# Substitutions in a nanobody designed against an Hpt domain

Target, an Hpt domain-containing protein from an Acidobacteriaceae bacterium: MKTISRIVQELLPAYLTARKHELPIMTDLLDASDFEQLRILGHNLKGSGRSFGLAELSRIGAALEHSAEQADPVSFTHELTRLRDYLDHAGSSQQPDEQQPDEGVA

Starting binder, a 115-residue nanobody (VHH): EVQLVESGGGLVQAGESLRLSCAASGSLSGVDMMGWYRQPPGKQREGVAAILRDGTTIYAESVKGRFAISKANAKNTVYLQMNSLRPEDTAVYYCKVIGEDYDYWGQGTQVTVSS

Folding the sequences together gives this model.
């Protein structure tokens, strides 16, 4: 499995901020049924998430892309909610080498 | 397979500018991110700037407002404009390209900023 280098960590806060700014843009595009642009945004999120070592974000991007390819607003809305939840929580603590869930933290 | 060649490094005085280029020998059509990284003397390699597939640019705080990354897709080239250079910007600068199943590093170009 390919591990994203710690080198990108210094760019991560600016990257996540830019992704938060895309949330209202995706909402507007969904309201306009612009699934072509939504597919592009999902595809780009999949790639950039992987580049920054954020595997869950990349998987969300892939799901957004797929939902847009199907022109499926219900599925897209579900994945957009998942994206919003991720960004609300990841903005404070996501790091490539730091994991908290399995070492006695409830 | 893609090879990356950096150019444009050199010796300059503090306050001056340099423009780095990174030319790819192959197609960049599947690229998700292109970026510049640097390794200062005696330190680990650190991220400087990145440009994403959609054109979004991202900068480390230490260079924000002074450096600008851009790309020319028709030339398979990414650039780093470095303005208001400081001695702490002295480093070997590396280009990196990341795609679906690959990442590539350039060989590096030296930038030295004298006070």
């Amino acid at each position: 499995m390919k591990t994203i280098s710690r080198i990108v960590q210094e760019l991560l806060p600016a990257y996540l901020t830019a992704r938060k700014h895309e949330l209202p843009i995706m909402t507007d595009l969904l309201d306009a049924s612009d699934f072509e642009q939504l597919r592009i945004l999902g595809h780009n999120l999949k790639g950039s998430g992987r580049s920054f070592g954020l595997a869950e974000l990349s998987r969300i991007g892939a799901a957004l892309e797929h939902s847009a390819e199907q022109a499926d607003p219900v599925s897209f809305t579900h994945e957009l909610t998942r994206l919003r939840d991720y960004l609300d929580h990841a903005g404070s603590s996501q790091q490539p080498d730091e994991q908290q869930p399995d070492e006695g933290v409830a | 397979e893609v090879q990356l060649v950096e150019s444009g490094g050199g010796l300059v005085q503090a306050g001056e500018s340099l423009r780095l280029s990174c030319a790819a020998s192959g197609s960049l059509s599947g690229v998700d991110m292109m970026g510049w990284y640097r390794q200062p003397p005696g330190k680990q390699r650190e991220g400087v700037a990145a440009i994403l597939r959609d054109g979004t640019t991202i900068y480390a705080e230490s260079v924000k407002g002074r450096f600008a990354i851009s790309k020319a897709n028709a030339k398979n080239t990414v650039y780093l404009q470095m303005n208001s250079l400081r001695p702490e910007d002295t480093a070997v600068y590396y280009c990196k390209v990341i795609g679906e199943d690959y990442d590539y590093w350039g060989q590096g170009t030296q930038v030295t900023v004298s006070s």

The site lies on the target's helices. It combines nonpolar and aromatic residues, including Ile7, Leu11, Ala14, Tyr15 and Phe52, with polar and charged ones, including Glu10, Arg19, Glu22, Asn44, Arg50 and Ser51. The nanobody meets it with its three binding loops (CDR1, CDR2 and CDR3) and part of its framework. Residues are numbered sequentially along each chain, not by an antibody scheme.

Every structure and binding outcome here is a computed prediction, and none comes from an experiment. Each round makes one substitution in the reference, meaning the best design so far, and is judged against it.

## Round 1: E100S

Is E100S predicted to leave binding intact?

Result: No, it impairs predicted binding. In the starting design, Glu100 of CDR3 is linked to the target's Arg50 by a backbone hydrogen bond. With serine, the binder cannot be placed reliably on the target. A backbone bond need not depend on the side chain, so the loss may instead reflect glutamate's reach or its negative charge near the arginine. Glu100 stays.

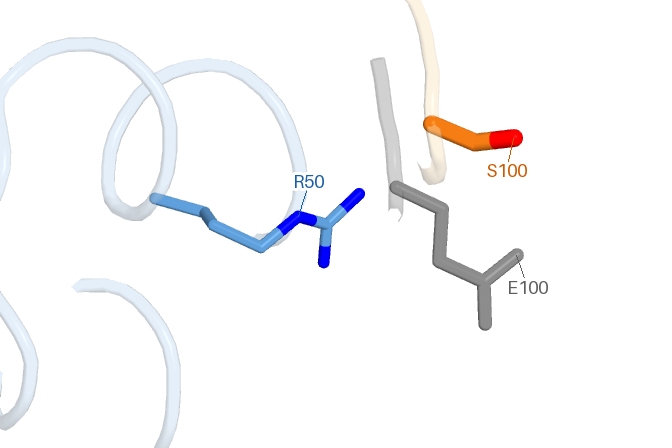
E100S beside the target's Arg50, with the old side chain in gray, the new one in orange and the target residue in blue. Dashes in these pictures mark polar contacts in a single prediction; the discussion ignores those that don't recur across predictions.

## Round 2: T56S

Does modelled binding survive T56S intact?

Result: No, it is predicted to weaken. Thr56 in CDR2 only grazes the target's Ala18 and Arg19, yet the serine variant has no dependable binding geometry. Such light contacts do not explain the loss, although threonine's extra methyl group may help shape the loop.

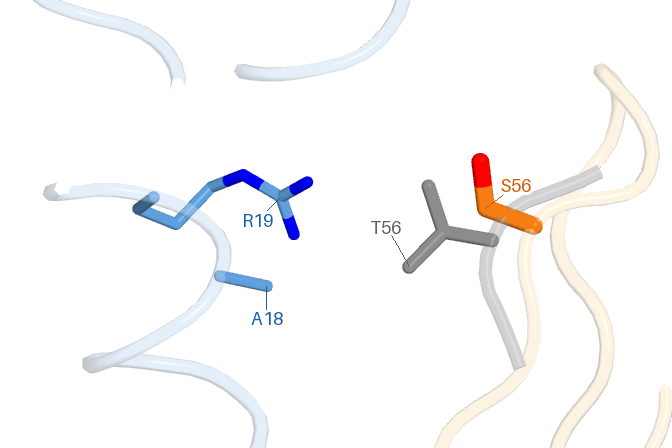
T56S laid onto the reference pose, near the target's Ala18 and Arg19.

## Round 3: D54Y

Is D54Y a neutral change as far as predicted binding goes?

Result: No, it is computed to be detrimental. Asp54 in CDR2 sits near the target's Glu22, a pairing of like charges. Tyrosine removes that repulsion, but the arrangement of the complex becomes uncertain. The ring may be too bulky here, or aspartate may offer something that outweighs the repulsion.

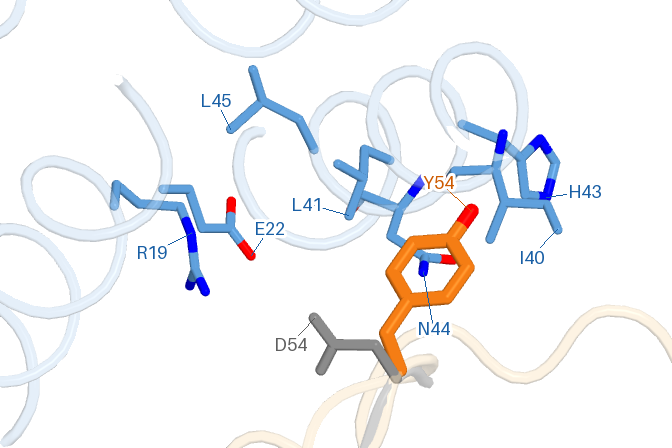
D54Y laid onto the reference pose, among target residues including Arg19, Glu22, His43 and Asn44.

## Round 4: L52N

Is predicted binding to the target diminished in the L52N variant?

Result: Yes, it is diminished in the model. Leu52 in CDR2 rests against the target's Tyr15 and Ser48, whereas the asparagine variant finds no convincing fit. The two side chains are similar in size, which suggests that the trouble lies in putting a polar amide where a nonpolar surface covers the tyrosine.

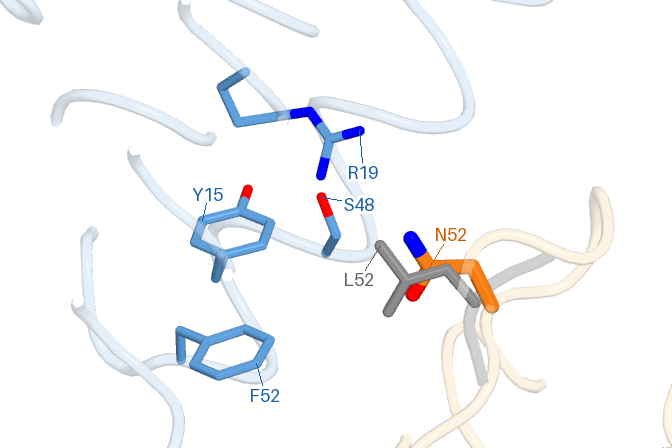
L52N laid onto the reference pose, with the target's Tyr15, Arg19, Ser48 and Phe52.

## Round 5: I58F

How does the prediction categorise I58F: affinity-enhancing, affinity-reducing or affinity-neutral?

Result: Affinity-reducing, as modelled. Ile58 in CDR2 nestles against a hydrophobic patch formed by the target's Leu11, Ala14, Tyr15 and Phe52. With phenylalanine, no trustworthy complex emerges. Hydrophobicity alone appears insufficient, and a rigid ring probably fits this patch less well than an aliphatic chain.

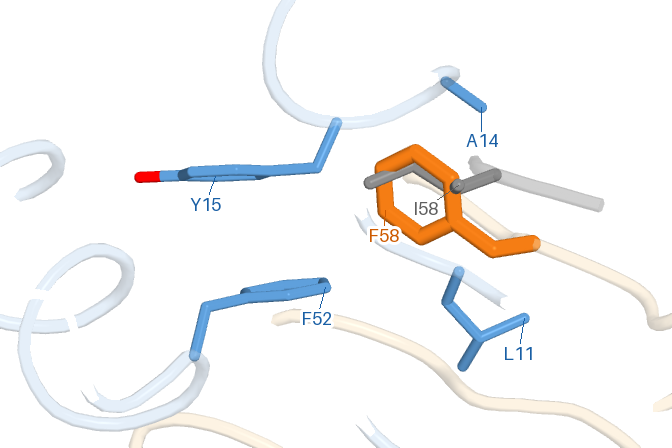
I58F with the target's Leu11, Ala14, Tyr15 and Phe52.

## Round 6: R53N

Would R53N be expected to strengthen how the binder grips the target?

Result: No, it weakens the predicted grip. Arg53 in CDR2 lies against the target's His43 and Asn44, and with asparagine the binder's position is left in doubt. Asparagine is also polar, but it may be too short to reach the same surface.

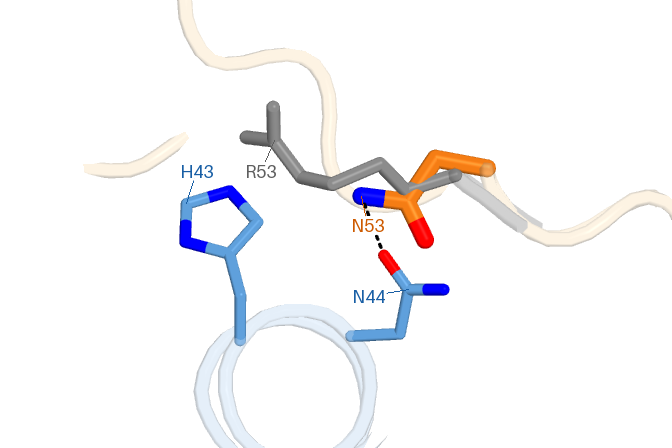
R53N beside the target's His43 and Asn44.

## Round 7: G99K

Does G99K leave computed binding intact?

Result: No, it is predicted to impair binding. Gly99 in CDR3 makes only glancing contact with the target's Arg50, and the lysine variant has no well-defined placement. Lysine may bring an unwelcome positive charge toward that arginine, or the loop may need glycine's backbone freedom.

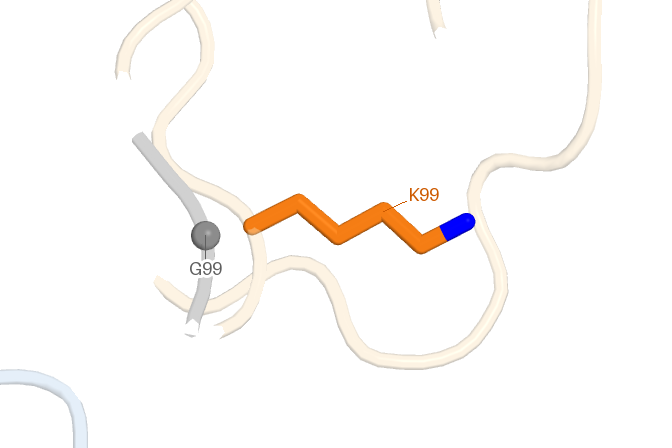
G99K, with no target residue close enough to be drawn.

## Round 8: E100W

Does predicted binding survive E100W intact?

Result: No, it weakens in the model. The reference has a backbone hydrogen bond between the binder's Glu100 and the target's Arg50, while tryptophan yields no credible complex. A large aromatic residue and a small polar one both fall short, pointing to glutamate's charge or shape. The starting design remains the reference.

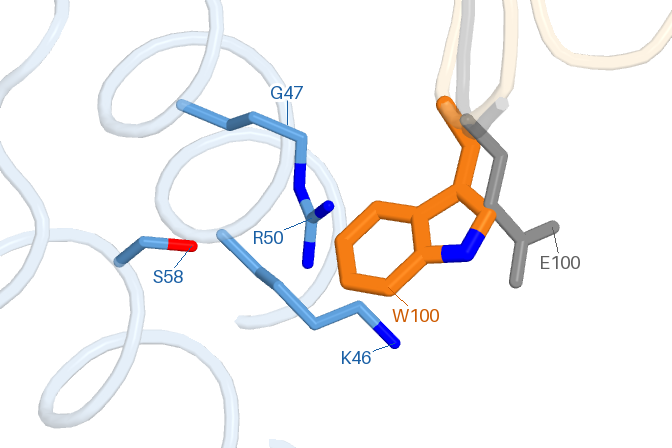
E100W with the target's Lys46, Gly47, Arg50 and Ser58.

## Round 9: D103S

Is D103S neutral as far as modelled binding goes?

Result: No, it is predicted to be beneficial. Neither aspartate nor serine at this CDR3 position keeps a consistent contact with the target. Elsewhere, the binder's Glu100 loses its backbone hydrogen bond to the target's Arg50, though it still lies against that residue. The contacts do not explain the gain; removing a charge may alter how the loop settles. D103S is carried into the reference.

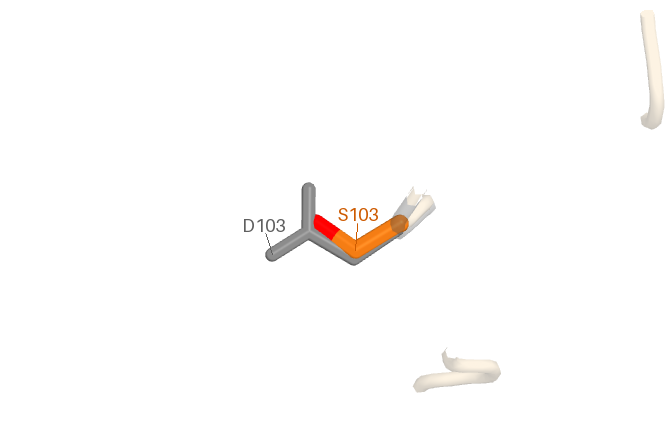
D103S with the old binder laid onto the new pose, and no target residue near enough to be drawn.

## Round 10: E100M

Is computed binding diminished in the E100M variant?

Result: Yes, predicted binding is greatly diminished. The binder's Glu100 leans on the target's Arg50, and with methionine the binding geometry is unresolved. Methionine is similarly long and flexible but uncharged. Taken with serine and tryptophan, it suggests that the negative charge matters here.

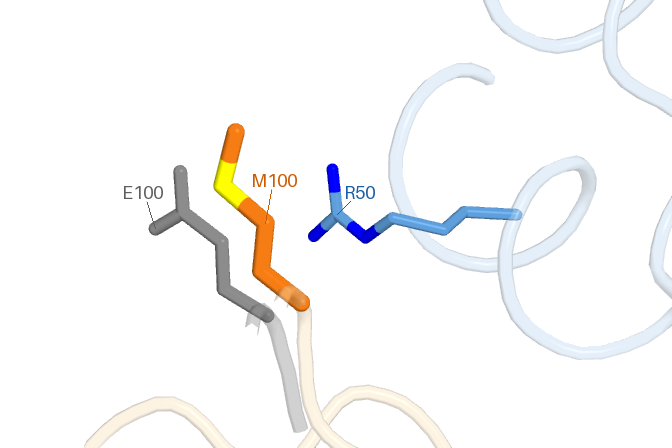
E100M laid onto the reference pose, beside the target's Arg50.

## Round 11: R53P

Is R53P predicted to be affinity-enhancing, affinity-reducing or affinity-neutral?

Result: Strongly affinity-reducing, as computed. In this reference, the binder's Arg53 only brushes the target's His43 and Asn44, yet proline leaves no reliable model of the complex. Proline removes the long charged side chain and also constrains the backbone, so either change could disturb CDR2.

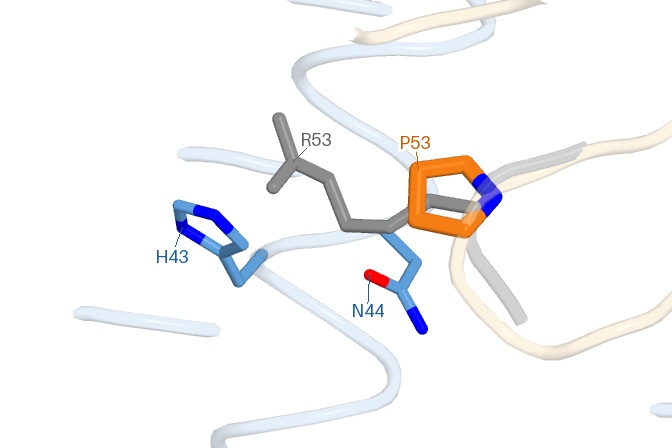
R53P next to the target's His43 and Asn44.

## Round 12: I58L

Would I58L strengthen the binder's modelled grip on the target?

Result: Yes, it strengthens predicted binding. The binder's Ile58 contacts the target's Leu11, Ala14, Tyr15 and Phe52. Leucine gives up close contact with Leu11 and keeps the rest. The two side chains share size and hydrophobicity but branch at different carbons, so the gain probably comes from a more comfortable shape. I58L joins D103S in the reference.

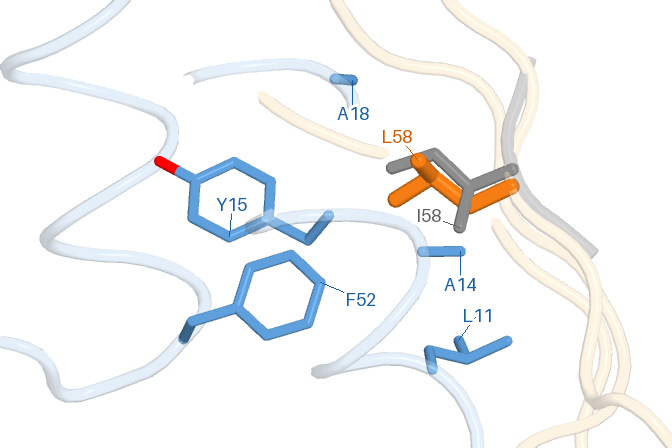
I58L with the target's Leu11, Ala14, Tyr15, Ala18 and Phe52.

## Round 13: Y59K

Is Y59K expected to leave binding intact?

Result: No, it impairs modelled binding. Tyr59 in CDR2 skims the target's Glu10, Leu11 and Ala14, and lysine does the same. Elsewhere, the binder's Arg45 gains contact with the target's Ile7, and the binder's Thr56 gains a hydrogen bond to the target's Arg19. These additions do not account for the decline, and they show that a design can gain contacts and still fare worse. Tyr59 stays.

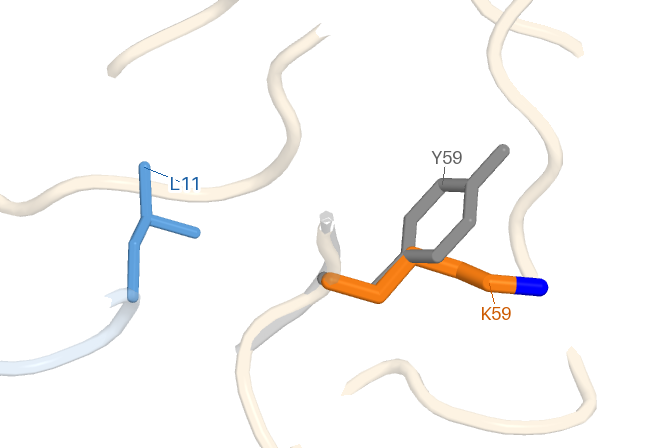
Y59K near the target's Leu11.

## Round 14: L58Y

Does computed binding survive L58Y intact?

Result: No, it is predicted to weaken sharply. The binder's Leu58 fits against the target's Ala14, Tyr15 and Phe52, whereas the tyrosine variant cannot be positioned with any assurance. This echoes phenylalanine in round 5 and supports the inference that the patch accommodates an aromatic ring poorly.

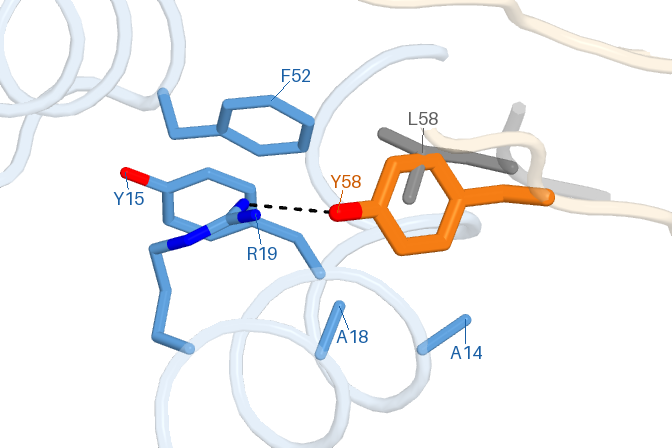
L58Y among the target's Ala14, Tyr15, Ala18, Arg19 and Phe52.

## Round 15: R53T

Is R53T a neutral change for predicted binding?

Result: No, it is highly detrimental in the model. The binder's Arg53 lightly contacts the target's His43 and Asn44, and threonine retains only a faint contact with Asn44. So small a difference hardly explains so large a loss. Since asparagine, proline and threonine all do worse, arginine's length or charge probably contributes more than its contacts reveal.

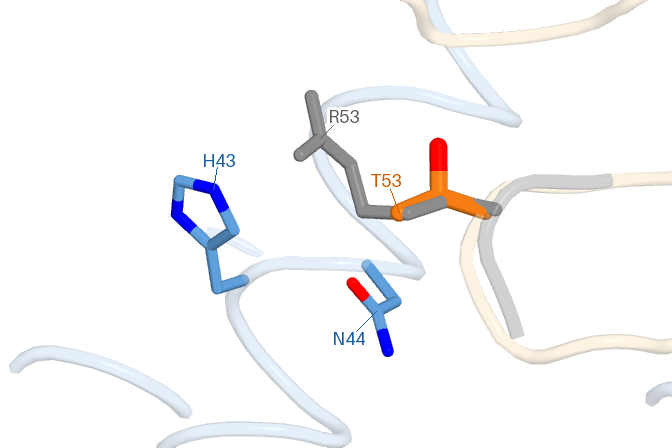
R53T with the target's His43 and Asn44.

## Round 16: I98D

Is modelled binding to the target diminished in the I98D variant?

Result: No, it is predicted to be enhanced. Ile98 in CDR3 presses against the target's Ser51, which aspartate scarcely reaches. Meanwhile, the binder's Arg53 settles more firmly against the target's Asn44. A small charged residue may suit the polar surroundings of the serine and let the binder seat itself differently. I98D is carried forward with D103S and I58L.

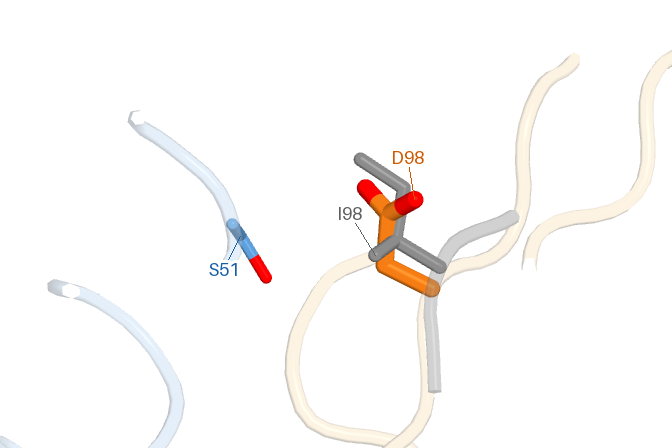
I98D beside the target's Ser51.

## Round 17: D98V

Which category does the model give D98V: affinity-enhancing, affinity-reducing or affinity-neutral?

Result: Affinity-reducing, by prediction. Valine restores the close contact with the target's Ser51 that aspartate lacks, while the binder's Arg53 loses its firm contact with the target's Asn44. This mirrors round 16, suggesting that a branched hydrophobic residue at binder position 98 comes at the expense of the fit of CDR2. Asp98 stays.

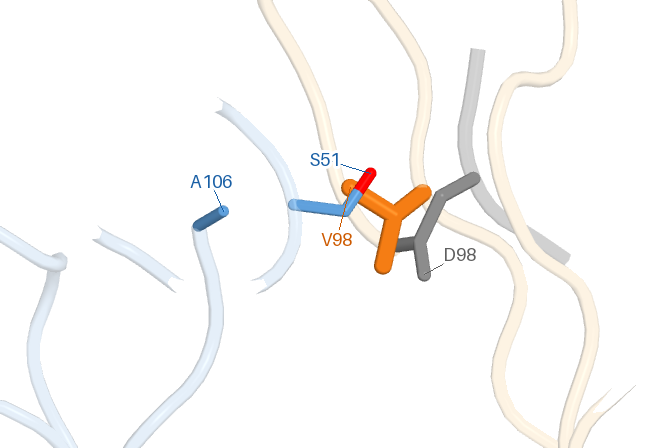
D98V with the target's Ser51 and Ala106.

## Round 18: L58T

Would L58T be predicted to strengthen how the binder grips the target?

Result: No, it greatly weakens the computed grip. The binder's Leu58 sits snugly on the target's Ala14, Tyr15 and Phe52, while threonine only grazes the target's Leu11, Ala14 and Tyr15. A salt bridge in the reference, from the binder's Asp54 to the target's Arg19, also disappears. Threonine is probably too short and too polar to cover the patch. Leu58 stays.

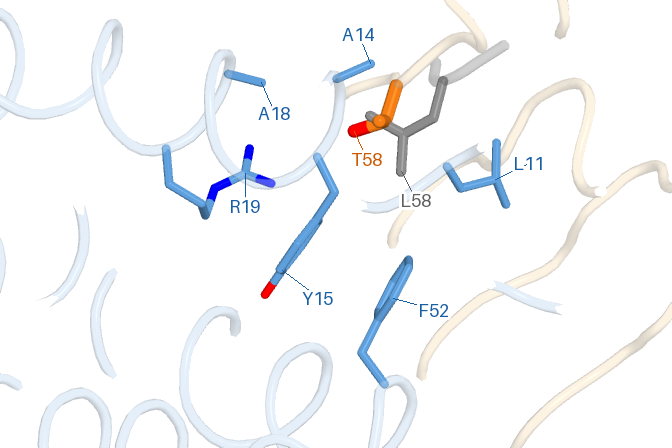
L58T with the target's Leu11, Ala14, Tyr15, Ala18, Arg19 and Phe52.

## The final design

The best design carries I58L, I98D and D103S, and its predicted binding is far better than that of the starting nanobody. Its interface is modelled with confidence.

Final sequence: EVQLVESGGGLVQAGESLRLSCAASGSLSGVDMMGWYRQPPGKQREGVAAILRDGTTLYAESVKGRFAISKANAKNTVYLQMNSLRPEDTAVYYCKVDGEDYSYWGQGTQVTVSS

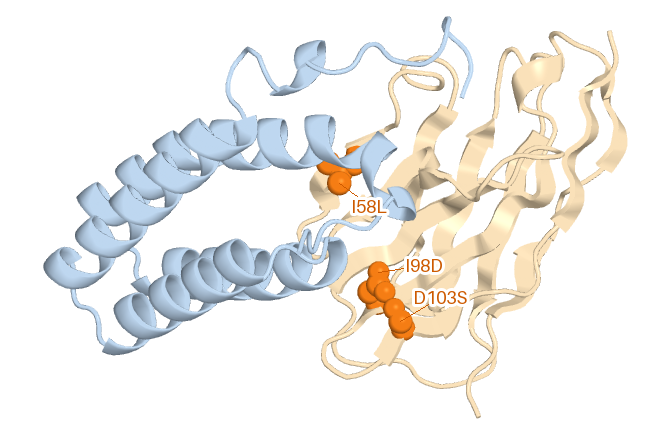
The whole final complex, with the target in pale blue, the binder in pale orange and the side chains that differ from the start as orange spheres.

## What this target wants from a binder

The predictions favor medium-sized aliphatic side chains in CDR2 over the target's hydrophobic patch. The binder's Leu58 covers the target's Ala14, Tyr15 and Phe52, and its Leu52 meets the target's Tyr15 and Ser48. Beside them, the predictions favor charged residues: the binder's Arg53 against the target's Asn44, and its Asp54 in a salt bridge with the target's Arg19, despite the nearby Glu22.

CDR1 and the framework supply much of the remaining modelled interface, although no round tests them. The binder's Asp32 forms a salt bridge with the target's Arg50, and its Met33 lies against the target's Ser51 and Phe52. Framework residues Tyr37, Arg45 and Trp105 gather around the target's Ile7, whose backbone is hydrogen-bonded to that of the binder's Gly47. The binder's Gln44 adds a hydrogen bond to the target's Arg6.

In CDR3, the predictions favor Asp98, Gly99, Glu100 and Ser103, which are small or acidic residues with little direct contact in the final complex. The choices to avoid in the binder, on these predictions, are aromatic rings or threonine at 58, a polar amide at 52, shorter uncharged residues at 53, tyrosine at 54, serine at 56, lysine at 59 or 99, branched hydrophobic residues at 98 and uncharged replacements at 100.